# Shaping a minibinder for a bacterial acetyltransferase

The target is a putative acetyltransferase from bacteria. Its site spans several β-strands and the neighbouring helices and loops, mixing aromatic and aliphatic side chains with charged ones.

Target sequence: MRDAYLANAQNWVWEEDGKLLGFVSIMEGRFLAAMFVAPKAVRRGIGKALMQYVQQRHPHLMLEVYQKNQPAIDFYHAQGFHIVDCAWQDETQLPTWIMSWPVVQTL

The starting minibinder, 88 residues long: MSRILELPPDAIVEGTLSYDPKKKIITLILTPIYEENGEIQVRREPFPFDPSKKDYPFPSPLTGFLLGLENKEDLEKPKKFNFKVLKQ

The predicted pose of the binder on its target:
């Protein structure tokens, strides 16, 4: 049994009729450590609403997403994130992107 | 009725991922545990989903468990992954 710990996190849930349909966790005021939307509620805009809610409360956000997870990458691009680096996850042996929001202005 | 609820700073959010190789379904059990008005709240919520559908915007580390399953040839046994958020 393996545990993953997210210290110093802020947590929000999307609640509908007493049920949890979404979850987002921001670590250390800047890192989107987890975002989840119930599969039955995907495409209802819950992910976007949770993202906009935390973007209104944090001036900068970063996240890590697996490179093969194109739907997530597309979602984060649509929310204004852009790829700034890559990393390797030894535990899964899979490459990731590091994405940042907002986009830094260029000259 | 829908709302976004901010959990208290001392909340613990436990997650358990398990895979059923016969149904090819992953179940996430999300369990926020927190105190509200002097009472401990434990809100266990199961979310079954099909990992072959790539509609899920999951960042790491939860996504790592899900994507690590994609190329496993021997997915005949349940696999569990516990996920726990601790506040400082």
């Amino acid at each position: 049994m393996r545990d993953a710990y997210l210290a110093n996190a802020q947590n929000w849930v999307w609640e509908e009729d007493g049920k949890l349909l979404g979850f987002v966790s921001i670590m250390e005021g800047r890192f989107l450590a987890a975002m989840f939307v119930a599969p039955k509620a995907v495409r209802r805009g819950i992910g976007k609403a949770l993202m906009q809610y935390v973007q209104q409360r944090h001036p900068h956000l970063m996240l890590e997403v697996y490179q093969k997870n194109q739907p997530a990458i597309d979602f984060y691009h649509a929310q204004g994130f852009h790829i700034v680096d890559c990393a390797w996850q030894d535990e899964t042996q899979l490459p990731t992107w590091i994405m940042s929001w907002p986009v830094v202005q260029t000259l | 009725m829908s709302r976004i609820l901010e959990l208290p700073p001392d909340a613990i959010v436990e997650g358990t991922l398990s895979y059923d190789p016969k149904k090819k379904i992953i179940t996430l059990i999300l369990t926020p545990i927190y105190e509200e008005n002097g009472e401990i709240q434990v809100r266990r919520e199961p979310f079954p989903f099909d990992p072959s559908k790539k509609d899920y915007p999951f960042p790491s580390p939860l996504t790592g468990f899900l994507l690590g399953l994609e190329n496993k040839e021997d997915l005949e046994k349940p696999k569990k992954f516990n996920f726990k958020v601790l506040k400082q």

Every structure and every effect on binding described here was predicted by computer, not measured. In each trial, a script made two substitutions in the working design, meaning the best binder so far. They were carried forward only if the variant ranked higher.

## The binder's strands and central loop

Trial 1 combined F49I and K87I. Binder Phe49, in the fourth strand, rested on target Pro39, while Lys87 in the tail had no steady partner. The variant ranked far lower. It could not be placed reliably on the target, so there were no new contacts to explain why.

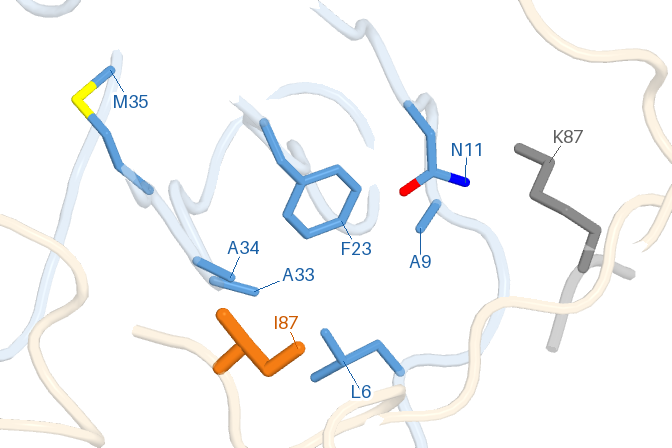
K87I near target Leu6, Ala9, Asn11 and Phe23, with the variant laid onto the earlier pose (old side chain gray, new one orange, target residues blue). Throughout, dashed lines are the polar contacts of just the one model drawn; the discussion ignores those that don't recur across predictions.

Trial 2 replaced two binder prolines through P32V and P57L. Pro32, in the third strand, touched target Leu20, and Pro57, in the central loop, touched target Ala72 and Phe75. The modelled interaction got stronger, and both substitutions entered the working design. Val32 kept the same partner, Leu57 only grazed target Ala72, and the binder's C-terminal stretch gained contacts. Relaxing proline's backbone constraint may have helped at either position.

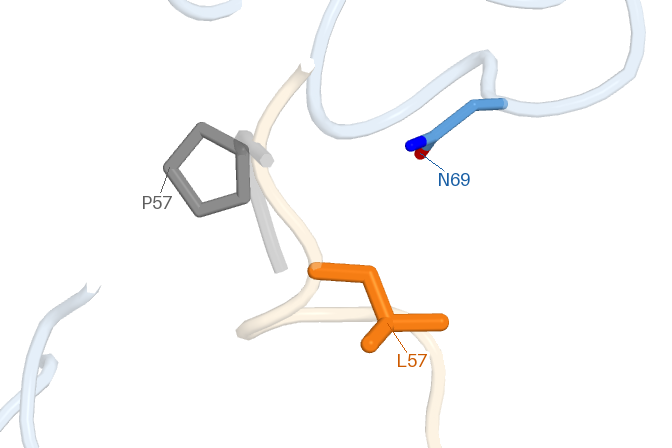
P57L near target Asn69, with the old binder laid onto the new pose.

Trial 3 made E6L in the first strand, beside target Trp12, and F47L in the fourth, against target Leu20 and Ala38. The pair was predicted to be damaging. Binder Leu6 added target Gln10, but Leu47 hardly reached the ring's former partners, and binder Ile4 lost target Trp12. Leucine may be too small for position 47.

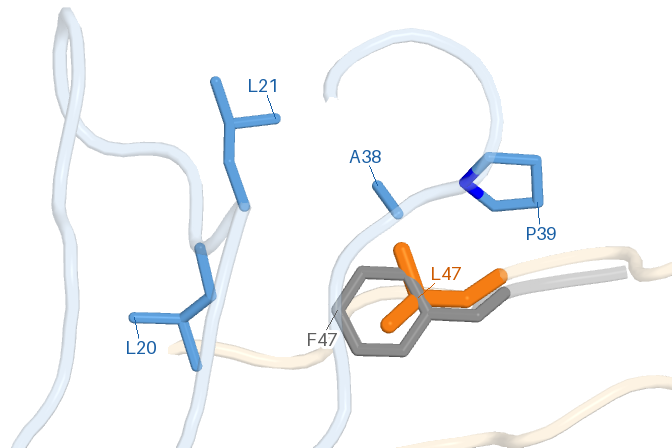
F47L beside target Leu20, Leu21, Ala38 and Pro39.

## The binder's tail and the approach to its helix

Trial 4 tested N82H and K84R. Binder Asn82 and Lys84 lay along the target's N-terminus, hydrogen-bonding to its backbone at Arg2, Ala4 and Leu6. The ranking hardly moved, and the working design stayed. The new residues touched target Met1 and Tyr5 without those bonds, suggesting that this pairing contributed little.

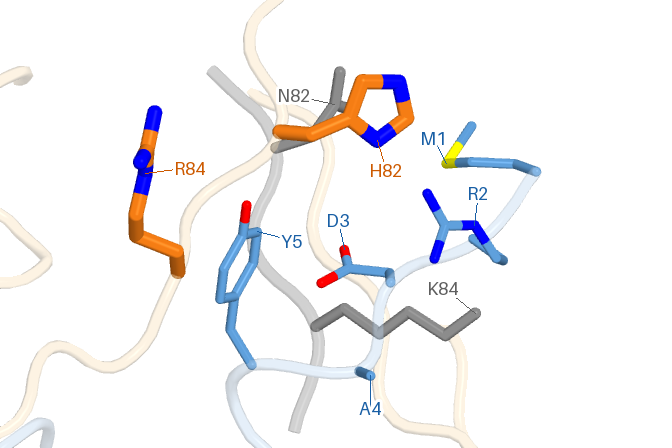
N82H and K84R along target Met1 to Tyr5.

In trial 5, the substitutions were Y56P and P59V. In the binder's central loop, Tyr56 had no steady partner at this stage, and Pro59 only brushed the target around Ala34 and Met35. The pair was predicted to be tolerated, without a gain, and was not kept. Pro56 met target Pro71, while Val59 touched target Met35 and hydrogen-bonded through its backbone to target Tyr76. These added contacts did not explain the flat result.

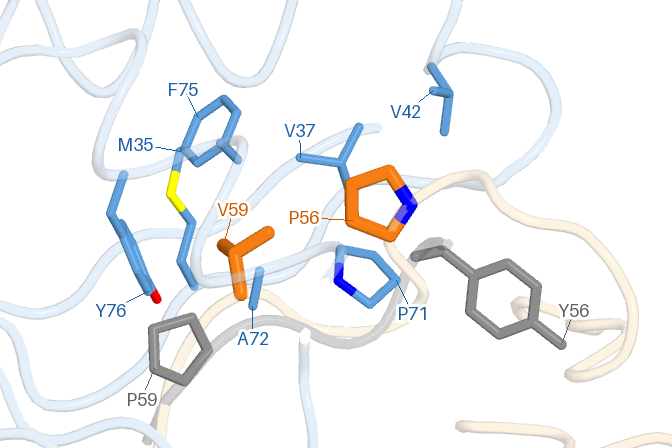
Y56P and P59V near target Met35, Pro71 and Tyr76.

Trial 6 paired P61Q with K84S. Pro61, in the binder's helix, grazed target Ala33, and Lys84 lay on target Tyr5, with backbone bonds to either side of it. The variant was far more likely to bind, by the model, and became the working design.

The pose shifted. Gln61 had no steady partner and Ser84 made only glancing contacts, but binder Leu57 now packed against target Met35 and formed a backbone hydrogen bond with target Val37. Binder Leu30 also reached target Phe36. The benefit probably came from this reseating, though neither substitution can be credited alone.

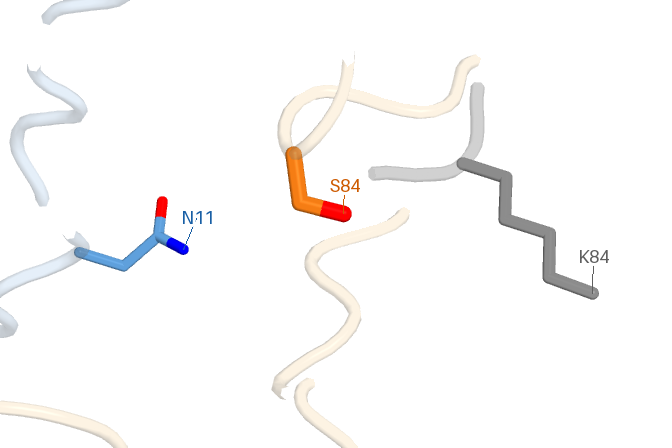
K84S near target Asn11, with the old binder laid onto the new pose.

## Around the rim of the interface

Trial 7 introduced E45R and K54S. Binder Glu45, in the fourth strand, lay against target Lys19, while the loop residue Lys54 skimmed target Asn69 and Pro71. The modelled interaction got much weaker. Arg45 touched target Lys19 and Leu20, and the central loop lost packing against target Val37 and Pro39. Putting a positive charge beside a lysine was one plausible cost.

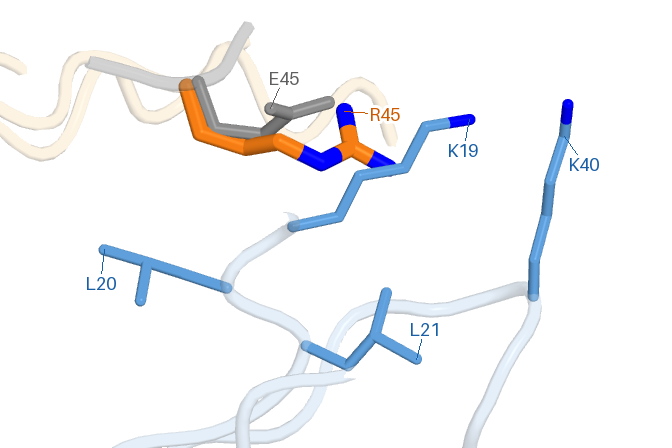
E45R near target Lys19, Leu20, Leu21 and Lys40.

Trial 8 brought L57M and S60M. Binder Leu57 sat among target Met35, Val37 and Phe75, and Ser60, starting the helix, hydrogen-bonded to the backbone of target Glu64. The variant ranked about level and was set aside. Met57 kept leucine's contacts and added target Ala72, while Met60 exchanged the hydrogen bond for more packing. Methionine, similarly hydrophobic, appeared to be a fair stand-in for leucine.

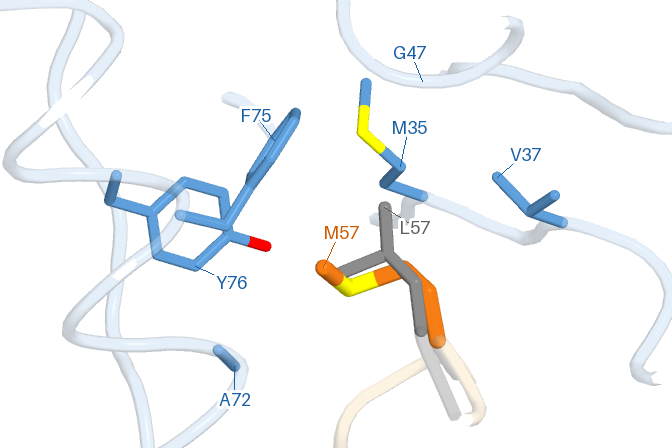
L57M among target Met35, Val37, Ala72 and Phe75.

Trial 9 joined M1R to G64L. Binder Met1 held target Asp17 through backbone hydrogen bonds, and Gly64, in the helix, lay just within reach of target Tyr66 and Thr92. By the model, this variant was less likely to bind. Arg1 kept the bonds and Leu64 pressed against both neighbours, but contacts with target Phe36 and Pro39 were lost elsewhere. The added bulk may have nudged the binder out of place.

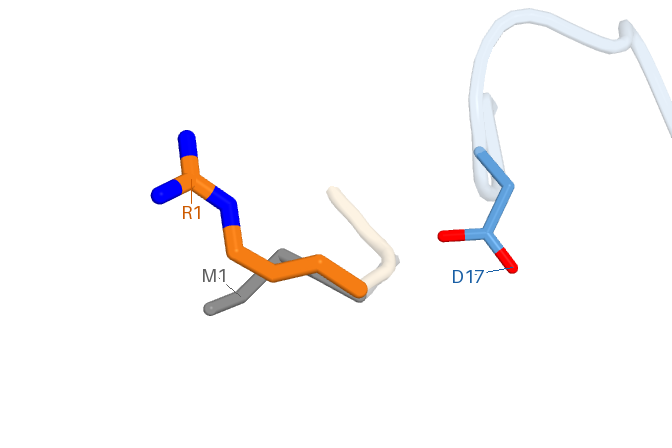
M1R beside target Asp17.

Trial 10 tried M1R again, next to target Asp17, now with N37D at a binder loop position that had no steady partner. It ranked lower. Arg1 gained no salt bridge and Asp37 found no partner, so the contacts offered no explanation. Suspicion fell on the shared M1R, although it was never tested alone.

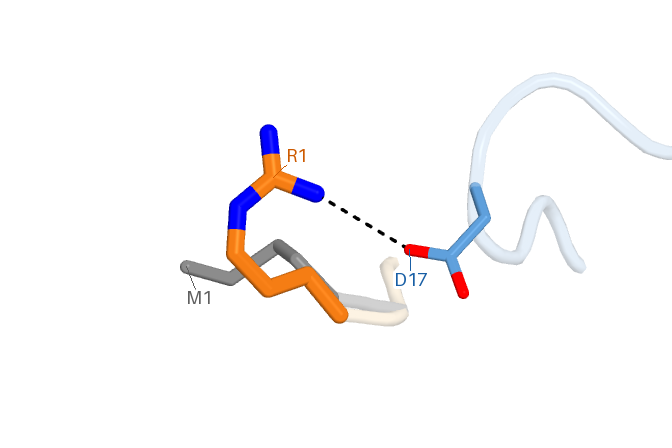
M1R and the neighbouring target Asp17.

## Against the target's strands

Trial 11 made R43A and K54R. Binder Arg43, in the fourth strand, formed a salt bridge with target Glu15, hydrogen-bonded to the backbone of target Gly18 and leaned on target Leu20. Lys54 grazed target Asn69 and Pro71. The pair was predicted to be severely damaging. Ala43 retained only the leucine contact, and Arg54 had no steady partner. Losing the polar bonds at position 43, which a methyl group cannot supply, was the likeliest cause.

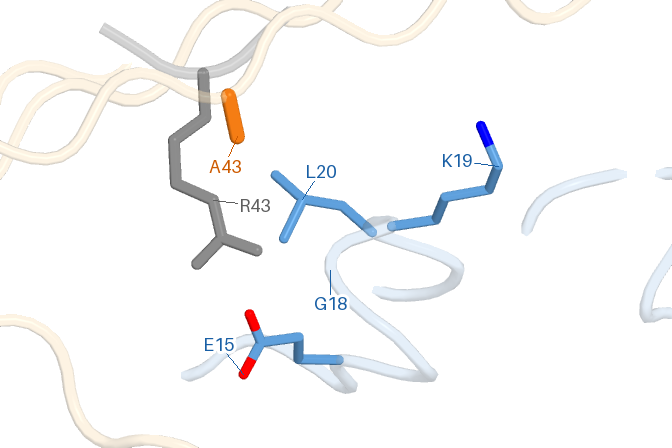
R43A facing target Glu15, Gly18, Lys19 and Leu20.

Trial 12 altered the binder's first strand with I4E and L5V. Ile4 nestled among target Trp12, Trp14, Leu50 and Tyr53, while Leu5 paired with target Val13. The modelled interaction weakened. Glu4 kept only target Trp14 and Tyr53, and although Val5 preserved the backbone pairing, nearby binder Arg3 lost its salt bridge. A carboxylate probably suited this hydrophobic patch poorly, since shielding a charge from water is costly.

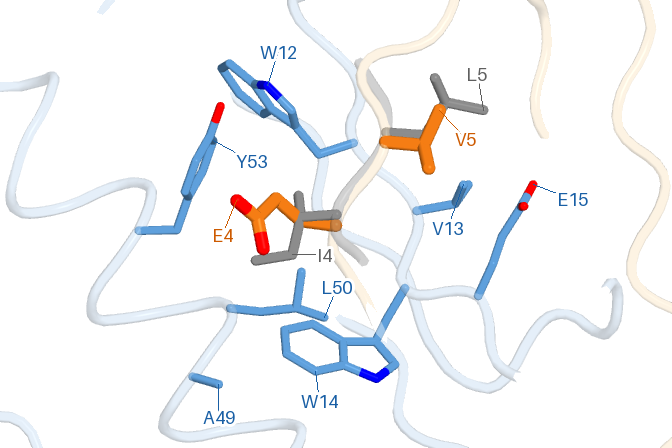
I4E and L5V against target Trp12, Val13, Trp14, Leu50 and Tyr53.

For trial 13, the substitutions were F47W and F83Y. Binder Phe47 now touched target Phe36, Ala38, Pro39 and Lys40, and Phe83, in the tail, touched target Phe23. The result ranked lower. Both larger rings reached more of the target, with Trp47 hydrogen-bonding to the backbone of target Leu20, but binder Leu57 lost its bond and packing with target Val37. Making room for them may have displaced the central loop.

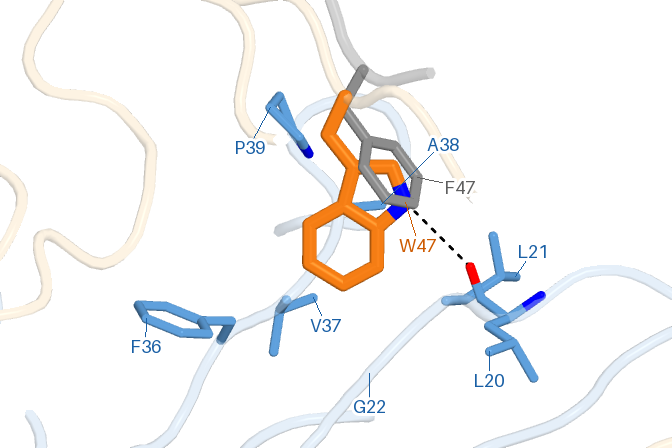
F47W between target Leu20 to Gly22 and Phe36 to Pro39.

Trial 14 changed that loop with F58L and P59V. Binder Phe58 lay on target Phe36 and Pro39, and Pro59 now fitted against target Phe23, Ala34, Met35 and Phe36. Binding became less likely, by the model. The pose shifted, leaving Leu58 with only target Phe36 and Val59 with only target Met35, albeit with a new backbone bond. P59V had been tolerated in trial 5, so the cost may reflect either F58L or the snugger seat that Pro59 had since acquired.

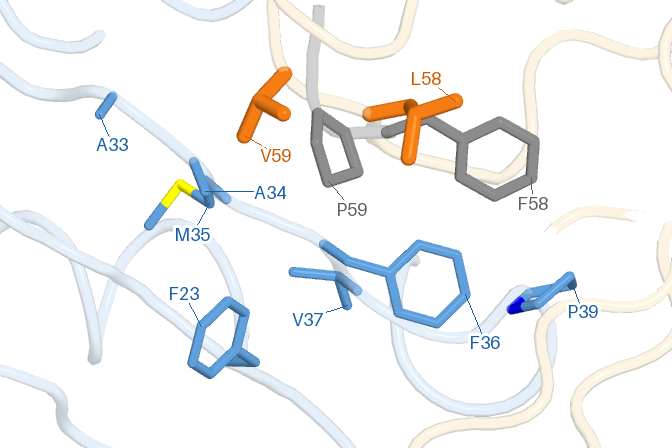
F58L and P59V near target Phe23, Met35, Phe36 and Pro39.

Trial 15 placed F83A and K87E in the binder's tail, where Phe83 met target Phe23 and Lys87 had no steady partner. The variant ranked far lower. Ala83 kept the contact but offered much less hydrophobic surface, and Glu87 sat near the like-charged target Glu91. Reduced packing, repulsion or both could have been responsible.

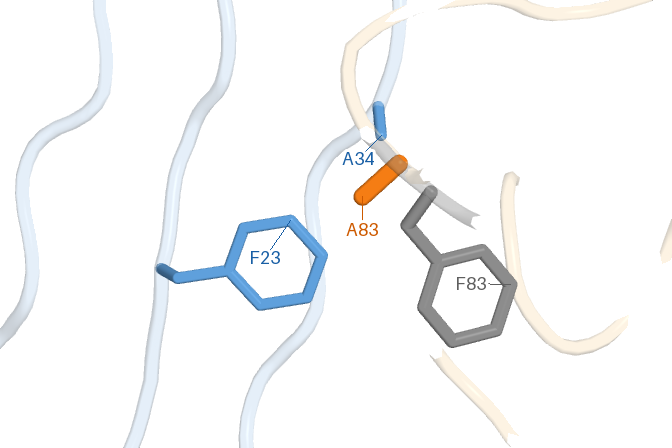
F83A beside target Phe23 and Ala34.

## The binder's sheet, helix and connecting loop

Trial 16 combined R3F and G64W. Binder Arg3 held target Glu15 by both a backbone bond and a salt bridge, while Gly64 brushed target Tyr66 and Thr92. The modelled interaction became far weaker. Phe3 kept the backbone bond but could not pair charges. Trp64 packed against glycine's former neighbours, and binder Phe47 and Phe58 both left target Pro39. The missing charge and a crowded helix were both plausible causes.

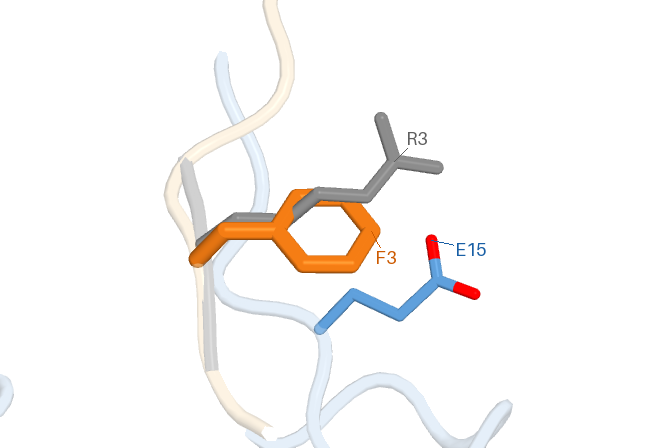
R3F next to target Glu15.

Trial 17 tested V13I, in the second strand against target Phe23, with G64F, facing target Tyr66 and Thr92. These substitutions were predicted to be highly damaging. Ile13 added target Asn11 and Phe64 reached target Leu94, yet binder Pro59 lost target Met35. Binder Phe47 lost target Pro39, as in every variant that enlarged Gly64, suggesting that bulk there disturbs the wider fit.

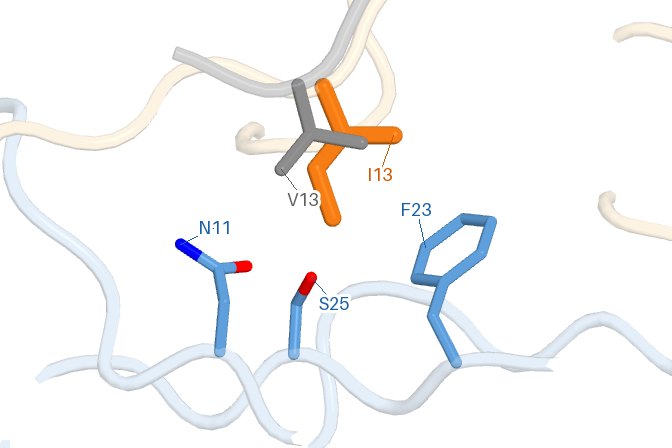
V13I near target Asn11, Phe23 and Ser25.

Trial 18 made I4L, in the patch around target Trp12 and Trp14, and V32M, over target Leu20. By the model, the variant was much less likely to bind. Leu4 kept the aromatic partners but missed target Leu50, and Met32 only skimmed target Val13 and Leu20. Both substitutions removed β-branched residues, which favor strands, so shape may have mattered as much as hydrophobicity.

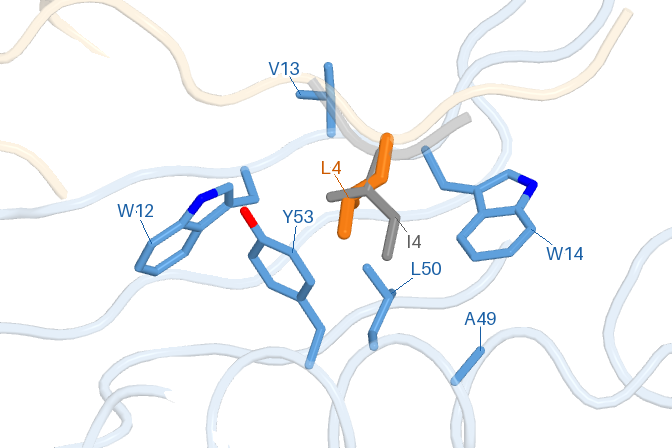
I4L among target Trp12, Trp14, Leu50 and Tyr53.

Trial 19 paired R43Y with P59D. Binder Arg43 bonded to target Glu15 and Gly18, and Pro59 sat against target Phe23 and Ala34 to Phe36. This variant ranked lower. Tyr43 kept arginine's neighbours without the polar bonds, while Asp59 gained a backbone bond to target Met35 but lost both aromatic partners. Either loss could account for the decline.

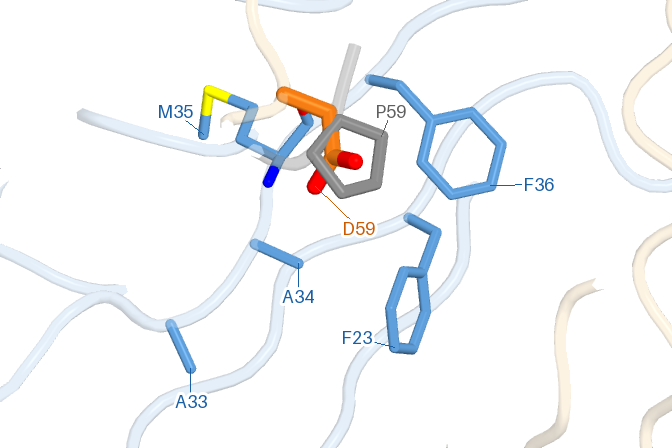
P59D near target Phe23, Ala34, Met35 and Phe36.

## The interface as a whole

The best design was the one from trial 6, carrying P32V, P57L, P61Q and K84S. It ranked far higher than the start, and its interface was predicted with confidence.

Final sequence: MSRILELPPDAIVEGTLSYDPKKKIITLILTVIYEENGEIQVRREPFPFDPSKKDYLFPSQLTGFLLGLENKEDLEKPKKFNFSVLKQ

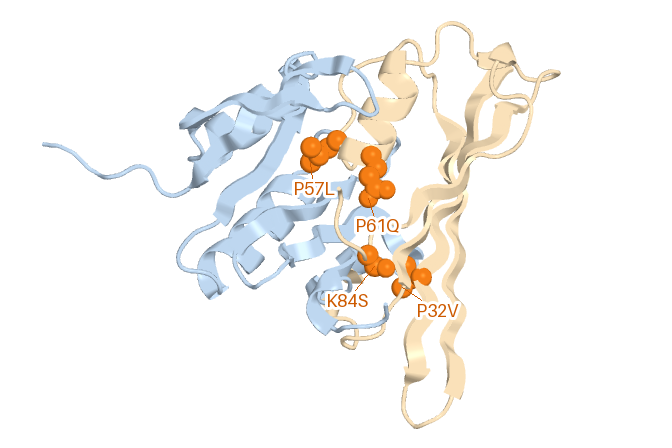
The final complex, with the target pale blue, the binder pale orange and side chains that differ from the start as orange spheres.

The predictions favor a binder whose first strand pairs with the target's backbone between Asn11 and Asp17, with isoleucine at position 4 filling the patch of target Trp12, Trp14, Leu50 and Tyr53. They favor arginines at binder positions 3 and 43 to meet target Glu15, and a compact valine at 32 over target Leu20.

At the centre, they favor hydrophobic side chains of fitting size: phenylalanines at binder positions 47, 49 and 58 around target Pro39, and binder Pro59 and Phe83 against target Phe23. Position 57 suits leucine or methionine, with its backbone bonded to target Val37. Binder Gln61 and Ser84 accompany the preferred pose while making little contact themselves.

Because substitutions came in pairs, single-position lessons remain inferences. The predictions argue against bulk at binder position 64, arginine at 1, acidic residues at 4 or 59, and like charges near target Lys19 or Glu91. Extra local contacts were generally a poor trade when they loosened the packing along target Phe36 to Pro39.